# Designing an antibody against ATG10

The target is the ubiquitin-like-conjugating enzyme ATG10 from Kluyveromyces.

Target sequence: MLTLPEYNEQIPNVRSLLTKWAKVERIQDVQDGLQLDVRLKTDTLLELHIYYDHVYHVPSIKFRLWSLDTEEDISSLRLLTLSDSELRSILNLGTFSVTLSTDMEMKSVYYYINNCDTDANVGSDVEHYLTRWISLYIRIFDLNFVP

Starting antibody Fv, with each chain numbered sequentially: VH: QVQLTESGPGLVAPSQSLSITCTVSGFSLTSYTVHWVRQPPGKGLEWLVVITRKGKTYYNSALKSRLSISKDNSKSQVFLKMNSLQTDDTAMYYCARGGNMQYWGQGTTLTVSS VL: DIELTQSPATLSVTPGDSVSLSCRASQSFYLNLHWYQQKSHESPRLLIKYSFFLESGIPSRFSGSGSGTDFTLSINSVETEDFGMYFCQQADDNSLTFGGGTKLEIK

Structure prediction before any mutation:
Amino acid sequence: MLTLPEYNEQIPNVRSLLTKWAKVERIQDVQDGLQLDVRLKTDTLLELHIYYDHVYHVPSIKFRLWSLDTEEDISSLRLLTLSDSELRSILNLGTFSVTLSTDMEMKSVYYYINNCDTDANVGSDVEHYLTRWISLYIRIFDLNFVP
Amino acid sequence: QVQLTESGPGLVAPSQSLSITCTVSGFSLTSYTVHWVRQPPGKGLEWLVVITRKGKTYYNSALKSRLSISKDNSKSQVFLKMNSLQTDDTAMYYCARGGNMQYWGQGTTLTVSS
Amino acid sequence: DIELTQSPATLSVTPGDSVSLSCRASQSFYLNLHWYQQKSHESPRLLIKYSFFLESGIPSRFSGSGSGTDFTLSINSVETEDFGMYFCQQADDNSLTFGGGTKLEIK
């Protein structure tokens, strides 16, 4: 677990590591987090949000998937809402669980990666916590990520 | 080679109807979406209407009551019809292919004048 | 309908300068904004799709940024062939909207 100040102190290191991710198209600084636009495949865009969970006191991920399919609709970017089995066919979720839930602030539905096991997955030591966390969790989206 | 070519009457009197044809080559209308866009002289671009590869149509809401679009896949032609023409409908009319309008025709000029 | 406001209306620059063109939307949306160039007496040409993806064959001195309501087209080291009109365009569920355009002209 981290306090919000400890998390905020470490976020710049995470941002620096993410600039090395070959699939990332853009990184934006937002309040208490990062927003990434990631090209998973030729026709698939990942909208990824890194934020601080005030209940579990850990870094957390929510995301959406978008299709670049321009041939069916006037909208050239279509939101993908996938079943659990469809999602597992394109992501490396392993034992991670994902919840599809409404984000009231964004007024849209997002996938949330379950964060209750975060300390067990990355160790509870505060030093370099976010570096261990990001190195593990980005592999959900890209097994070839090497920090 | 992808090509789009617009053809129309050139000059039309006010209150009449317009028919413009976009003839396409190098691709099938069953595989790609086509848009119509116009540009009044010295002004910006105005999107009019789209017909998708499956035949769905979406219209500029301000012009919806005066516009229709159709296509003939076997003739590789897309048709724009506009009713109740006025002088401010004077513009260059373009057809464009793709959801992102990647390919454009050269345009055809329409003048609405008595 | 979404309104797109492009600014400035005209940019006068010397070749070699770097410039930024603004497009502001009346409503927030993700990345459904595209940029077009139109030279005198020519049809529009797609430059950038989805806010920041460069269309094939477009020089790397062009780049796009922004999401939501504020979008920018940047040209690093303007060349003489870049002068002309630039339009942003967005899509929503039922319609597409173009901005009013920015004229890039030689100083």

All structures and outcomes here come from computational prediction, and none is measured in an experiment.

## The heavy loops and their light-chain neighbors

Trial 1 changes heavy arginine 53 to lysine and light leucine 96 to methionine. The old residues pack against target Glu71 and Ile74, respectively. The variant is predicted to bind better and becomes the template, the design on which further replacements are made. Lys53 hydrogen-bonds to the Glu71 backbone and also reaches target Glu72, while Met96 only grazes Ile74. Lysine may fit this acidic loop better, though neither replacement is tested alone.

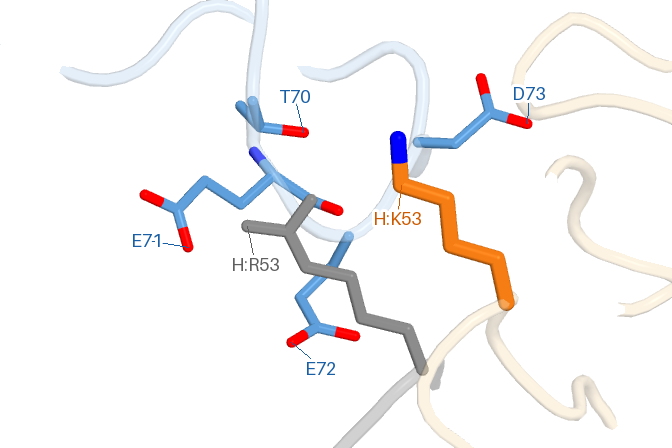
Heavy arginine 53 to lysine beside target Glu71 and Glu72, with the old side chain gray, the new one orange and the target blue. In every panel, a dashed line is a polar contact in that particular model; the text counts only contacts that most of the models share.

Trial 2 changes heavy threonine 33 to lysine and light leucine 31 to isoleucine. Thr33 hydrogen-bonds to the backbone of target Glu72 and Asp73, and Leu31 rests on target Leu77. Predicted binding is stronger, so both are carried forward. Lys33 bonds to the backbone of target Thr70, Asp73, Ile74 and Ser75, whereas Ile31 makes only faint contact. Lysine's long reach and positive tip plausibly suit a loop lined with carbonyl oxygens.

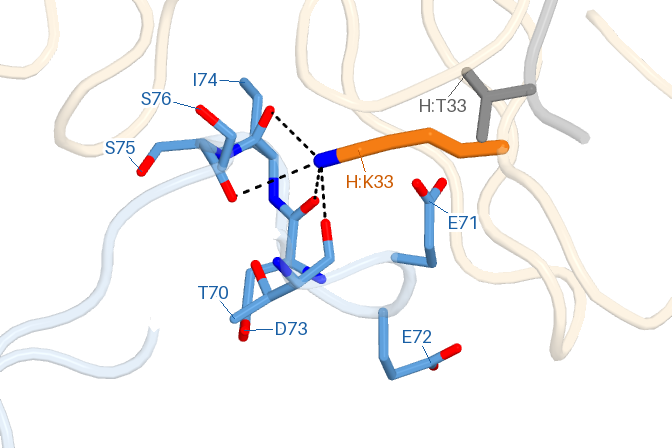
Heavy threonine 33 to lysine, with target residues Thr70 through Ser76.

Trial 3 changes heavy glycine 99 to serine and light alanine 91 to glutamine. The Gly99 backbone bonds to target Glu71, and Ala91 packs on target Ser75. The design ranks about the same, and the template stays. Ser99 adds packing on target Asp69 and Ser76, and Gln91 bonds to Ser75 and Ser76, but light Tyr50 loses its packing on Asp69. Added polar contacts may merely repay the cost of displacing water.

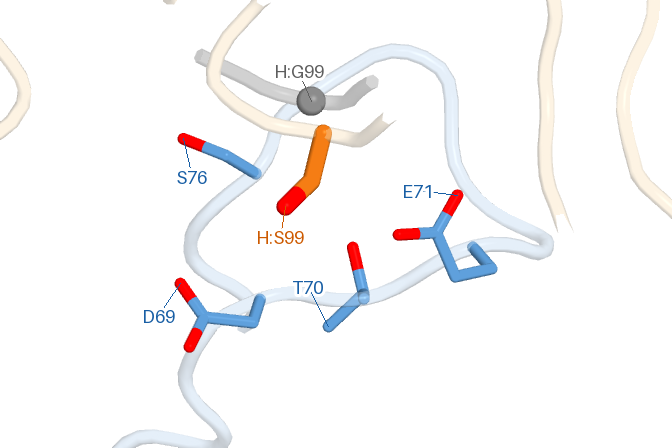
Heavy glycine 99 to serine near target Asp69, Glu71 and Ser76.

## The target's strands and adjoining loop

Trial 4 changes light isoleucine 31 to tyrosine and light tyrosine 50 to arginine. Ile31 brushes target Arg26, Leu45 and Leu77. Tyr50 packs on target Leu68 and Leu77 and hydrogen-bonds to Asp69 and Ser76. The predicted effect is strongly negative. No reliable binding arrangement emerges, so losing the Tyr50 ring and crowding position 31 are only candidate explanations.

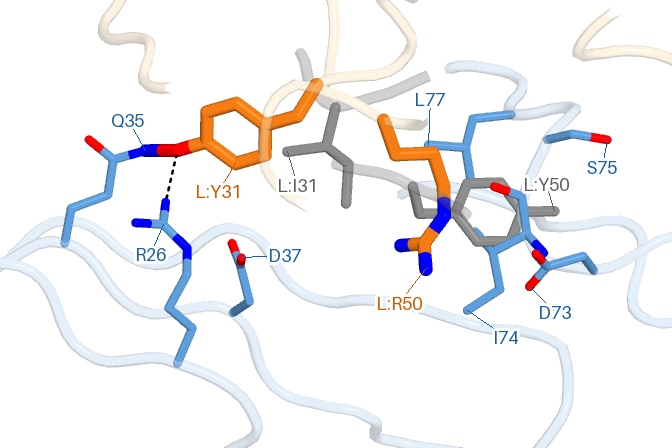
Light tyrosine 50 to arginine and isoleucine 31 to tyrosine, with target residues including Arg26, Asp37 and Leu77.

Trial 5 changes heavy threonine 52 to aspartate and light phenylalanine 53 to arginine. The old side chains lie against target Glu72 and Glu25, respectively. This pair ranks lower, and the antibody shifts on the target. Arg53 forms a salt bridge with Glu25 but sits near target Arg39, while Asp52 holds no steady contact. Like charges may repel at both sites.

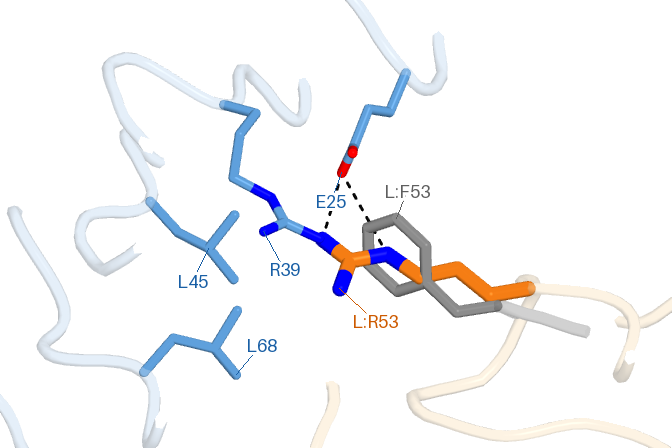
Light phenylalanine 53 to arginine near target Glu25 and Arg39.

Trial 6 changes light tyrosine 30 to serine and light isoleucine 31 to leucine. Tyr30 bonds to target Asp37 and spreads over Glu47, Trp66 and Leu77, while Ile31 is a marginal contact. Predicted binding is much weaker. Ser30 keeps only Trp66, although Leu31 packs on target Leu45, Trp66 and Leu77. A small side chain probably cannot cover the surface that the ring does.

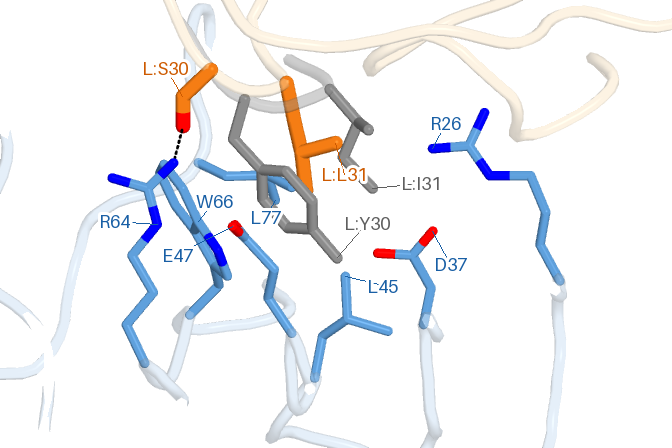
Light tyrosine 30 to serine and isoleucine 31 to leucine near target Asp37, Trp66 and Leu77.

Trial 7 changes light tyrosine 30 to phenylalanine and light tyrosine 50 to glutamate. Both tyrosines pack on target Leu77, and they bond to Asp37 and Ser76, respectively. The variant ranks far lower, and its placement is uncertain. Phenylalanine lacks the hydroxyl for bonding to Asp37, and glutamate offers no ring for the target's leucines. Either loss could matter.

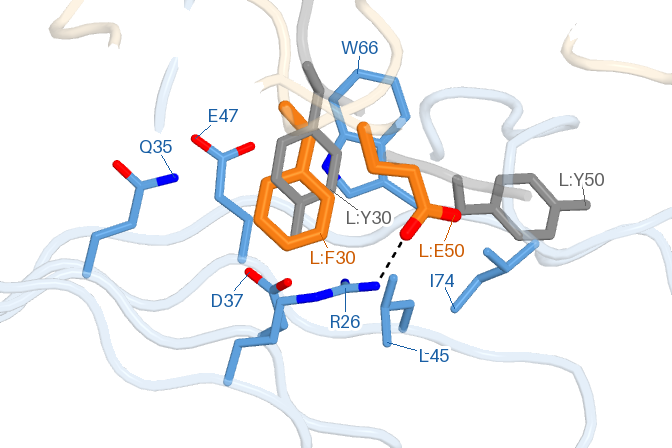
Light tyrosine 30 to phenylalanine and tyrosine 50 to glutamate, with target residues including Asp37, Glu47 and Trp66.

## Around target Ile74 and Ser75

Trial 8 changes heavy lysine 33 to asparagine and light asparagine 32 to valine. Lys33 bonds along the target loop's backbone, and Asn32 bonds to target Ser75 and Ser76. The design is predicted to bind far worse. Asn33 scarcely reaches target Asp73 and Ile74, and Val32 keeps only its packing on Leu77. Asparagine, like the original threonine, seems too short to do lysine's job.

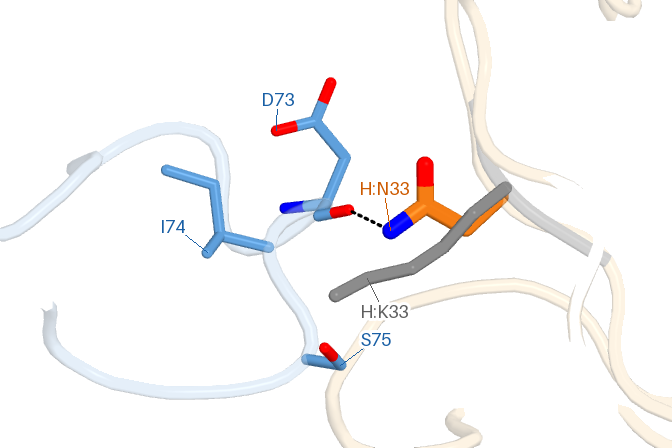
Heavy lysine 33 to asparagine near target Asp73, Ile74 and Ser75, with the old binder laid onto the new pose.

Trial 9 changes light asparagine 32 to glycine and light methionine 96 to proline. Asn32 engages the same target serines, and Met96 packs on target Ile74 in this template. The predicted effect is sharply negative, with no trustworthy pose to inspect. Glycine, like valine, has no side-chain hydrogen bonds to offer, and proline may distort its own loop.

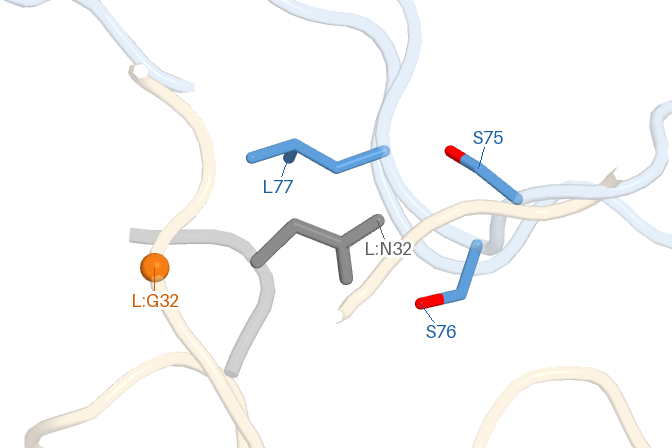
Light asparagine 32 to glycine near target Ser75, Ser76 and Leu77, with the variant laid onto the earlier design's pose.

## The edges of the interface

Trial 10 changes light isoleucine 31 to glutamate and light asparagine 94 to leucine. Ile31 lightly touches target Arg26, Leu45 and Leu77, and Asn94 skims target Ile74. The pair ranks much lower. Glu31 gains a salt bridge with target Arg64 and packs on Trp66, while Leu94 remains peripheral. Light Asn32 and His34 lose their bonds to target Ser76, so the new bridge may come at the neighbors' expense.

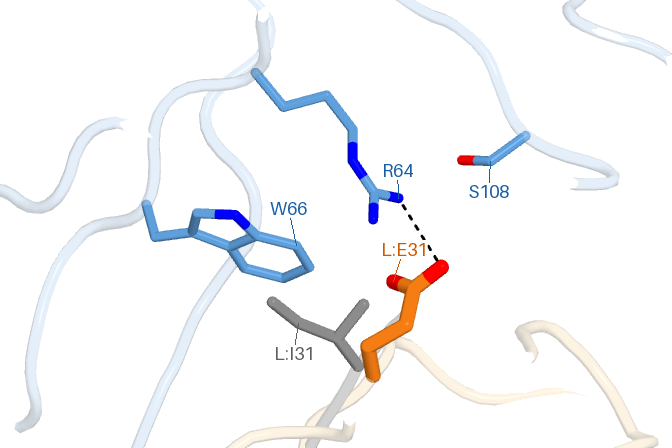
Light isoleucine 31 to glutamate near target Arg64 and Trp66, with the old binder laid onto the new pose.

Trial 11 changes heavy serine 31 to lysine and heavy threonine 52 to lysine. Ser31 grazes target Glu71, and Thr52 packs on Glu72. Predicted binding is far weaker. Neither lysine finds a steady partner, and heavy Lys33 loses its bonds to target Thr70 and Glu71. With both charges now tried at position 52, threonine's compact fit looks more useful than charge.

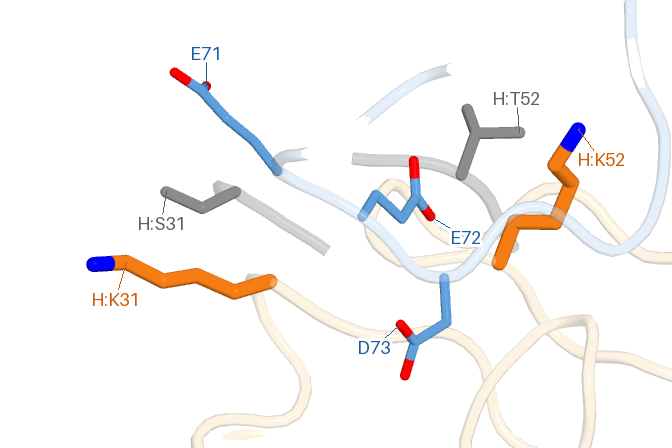
Heavy threonine 52 to lysine and serine 31 to lysine beside target Glu71, Glu72 and Asp73.

Trial 12 changes heavy tyrosine 32 to histidine and light asparagine 94 to lysine. Tyr32 packs on target Glu71, and Asn94 skims target Ile74. The predicted effect is positive, and this variant becomes the template. Both new residues hardly touch the target, and hydrogen bonds elsewhere disappear, including that from light Asn32 to target Ser75. The contacts do not explain the gain.

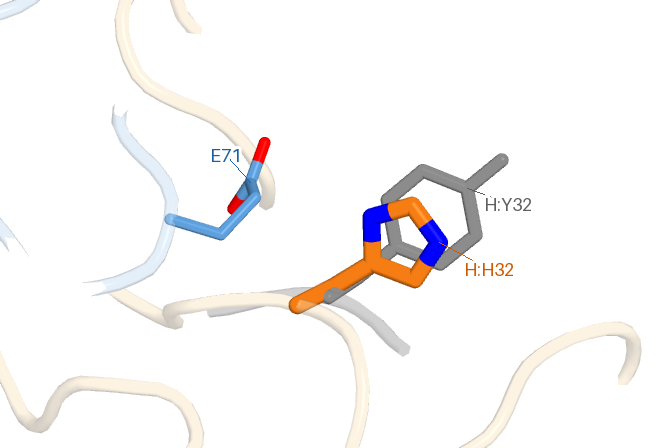
Heavy tyrosine 32 to histidine beside target Glu71.

## Charged patches on the target

Trial 13 changes heavy lysine 53 to arginine and light aspartate 92 to glutamate. Lys53 packs on target Glu71 and shares a backbone bond with it, while Asp92 brushes target Ile74 and Ser75. The variant is predicted to bind worse. Arg53 keeps the backbone bond but turns to a salt bridge with target Glu72. Glu92 stays marginal, and light Ala91 loses its packing on Ser75. As in trial 1, lysine appears preferable, though it is again not isolated.

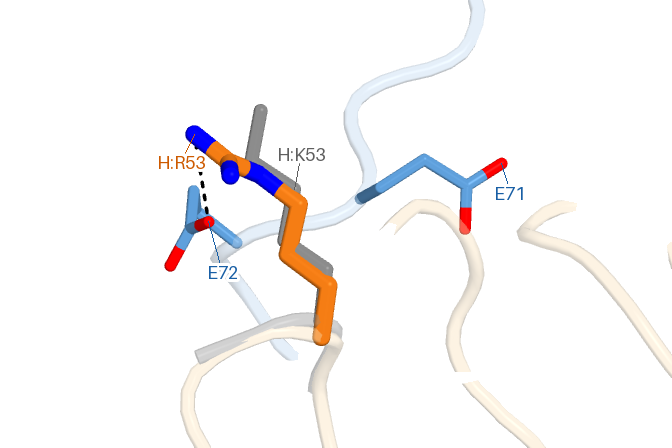
Heavy lysine 53 to arginine beside target Glu71 and Glu72.

Trial 14 changes light tyrosine 50 to valine and light phenylalanine 52 to aspartate. Tyr50 covers target Leu68, Ser76 and Leu77, and Phe52 lies across target Glu25, Arg26 and Asp37. This design ranks far lower and has no dependable pose. Removing both rings probably sacrifices broad packing, and aspartate would face acidic neighbors.

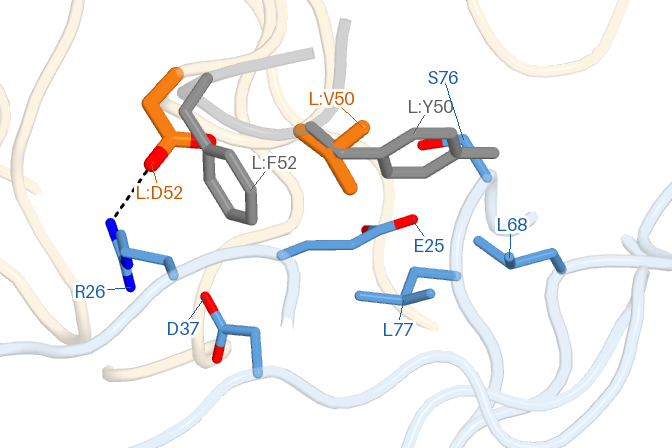
Light phenylalanine 52 to aspartate and tyrosine 50 to valine, with target Glu25, Arg26, Asp37, Leu68 and Leu77.

Trial 15 changes heavy lysine 56 to tyrosine and light isoleucine 31 to aspartate. Lys56 grazes target Glu72, and Ile31 sits loosely by target Arg26, Asp37, Leu45 and Leu77. Predicted binding is much weaker. Tyr56 remains peripheral. Asp31 forms a salt bridge with Arg26 but approaches Asp37, on which light Tyr30 no longer packs. As with glutamate, an acid here may unsettle neighboring contacts.

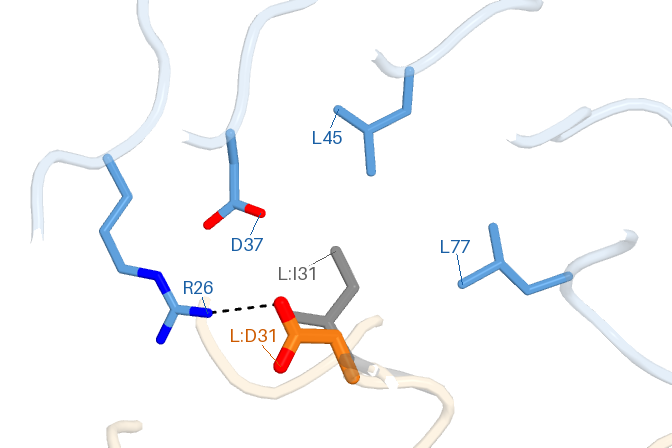
Light isoleucine 31 to aspartate near target Arg26 and Asp37.

## What the target asks of a binder

The best design is the template from trial 12, which ranks far above the start and has a confidently predicted interface. It carries heavy His32, Lys33 and Lys53, with light Ile31, Met96 and Lys94.

Final sequence: VH: QVQLTESGPGLVAPSQSLSITCTVSGFSLTSHKVHWVRQPPGKGLEWLVVITKKGKTYYNSALKSRLSISKDNSKSQVFLKMNSLQTDDTAMYYCARGGNMQYWGQGTTLTVSS VL: DIELTQSPATLSVTPGDSVSLSCRASQSFYINLHWYQQKSHESPRLLIKYSFFLESGIPSRFSGSGSGTDFTLSINSVETEDFGMYFCQQADDKSMTFGGGTKLEIK

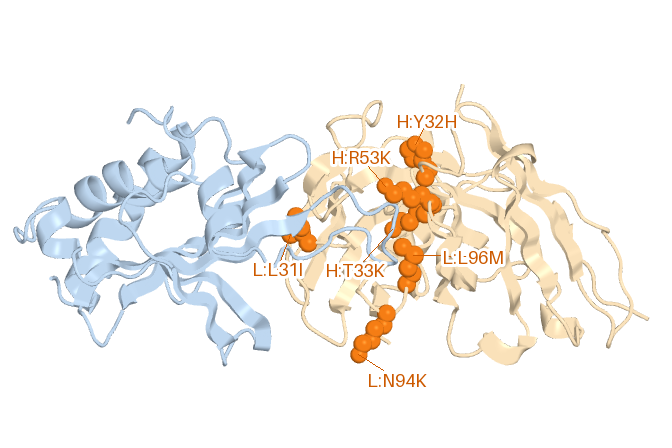
The final complex, with the target pale blue, the binder pale orange and side chains that differ from the start as orange spheres.

Along the target loop from Thr70 to Ser75, the predictions favor heavy Lys33 reaching the backbone, Lys53 against Glu71 and a compact Thr52 against Glu72. Heavy Trp47 and Tyr58 supply aromatic packing on target Ile74.

In the light chain, they favor rings that also hydrogen-bond: Tyr30 by target Asp37 and Trp66, and Tyr50 by Leu68, Ser76 and Leu77. Light Phe52 and Phe53 cover the strand around target Glu25, while polar light Asn32 and His34 hold target Ser76.

The predictions argue against removing these rings, shortening heavy Lys33, or placing a charge at heavy 52 or an acid at light 31. A new salt bridge is no guarantee of improvement, especially beside a like charge. Because every trial pairs two replacements, these preferences for single positions remain inferences.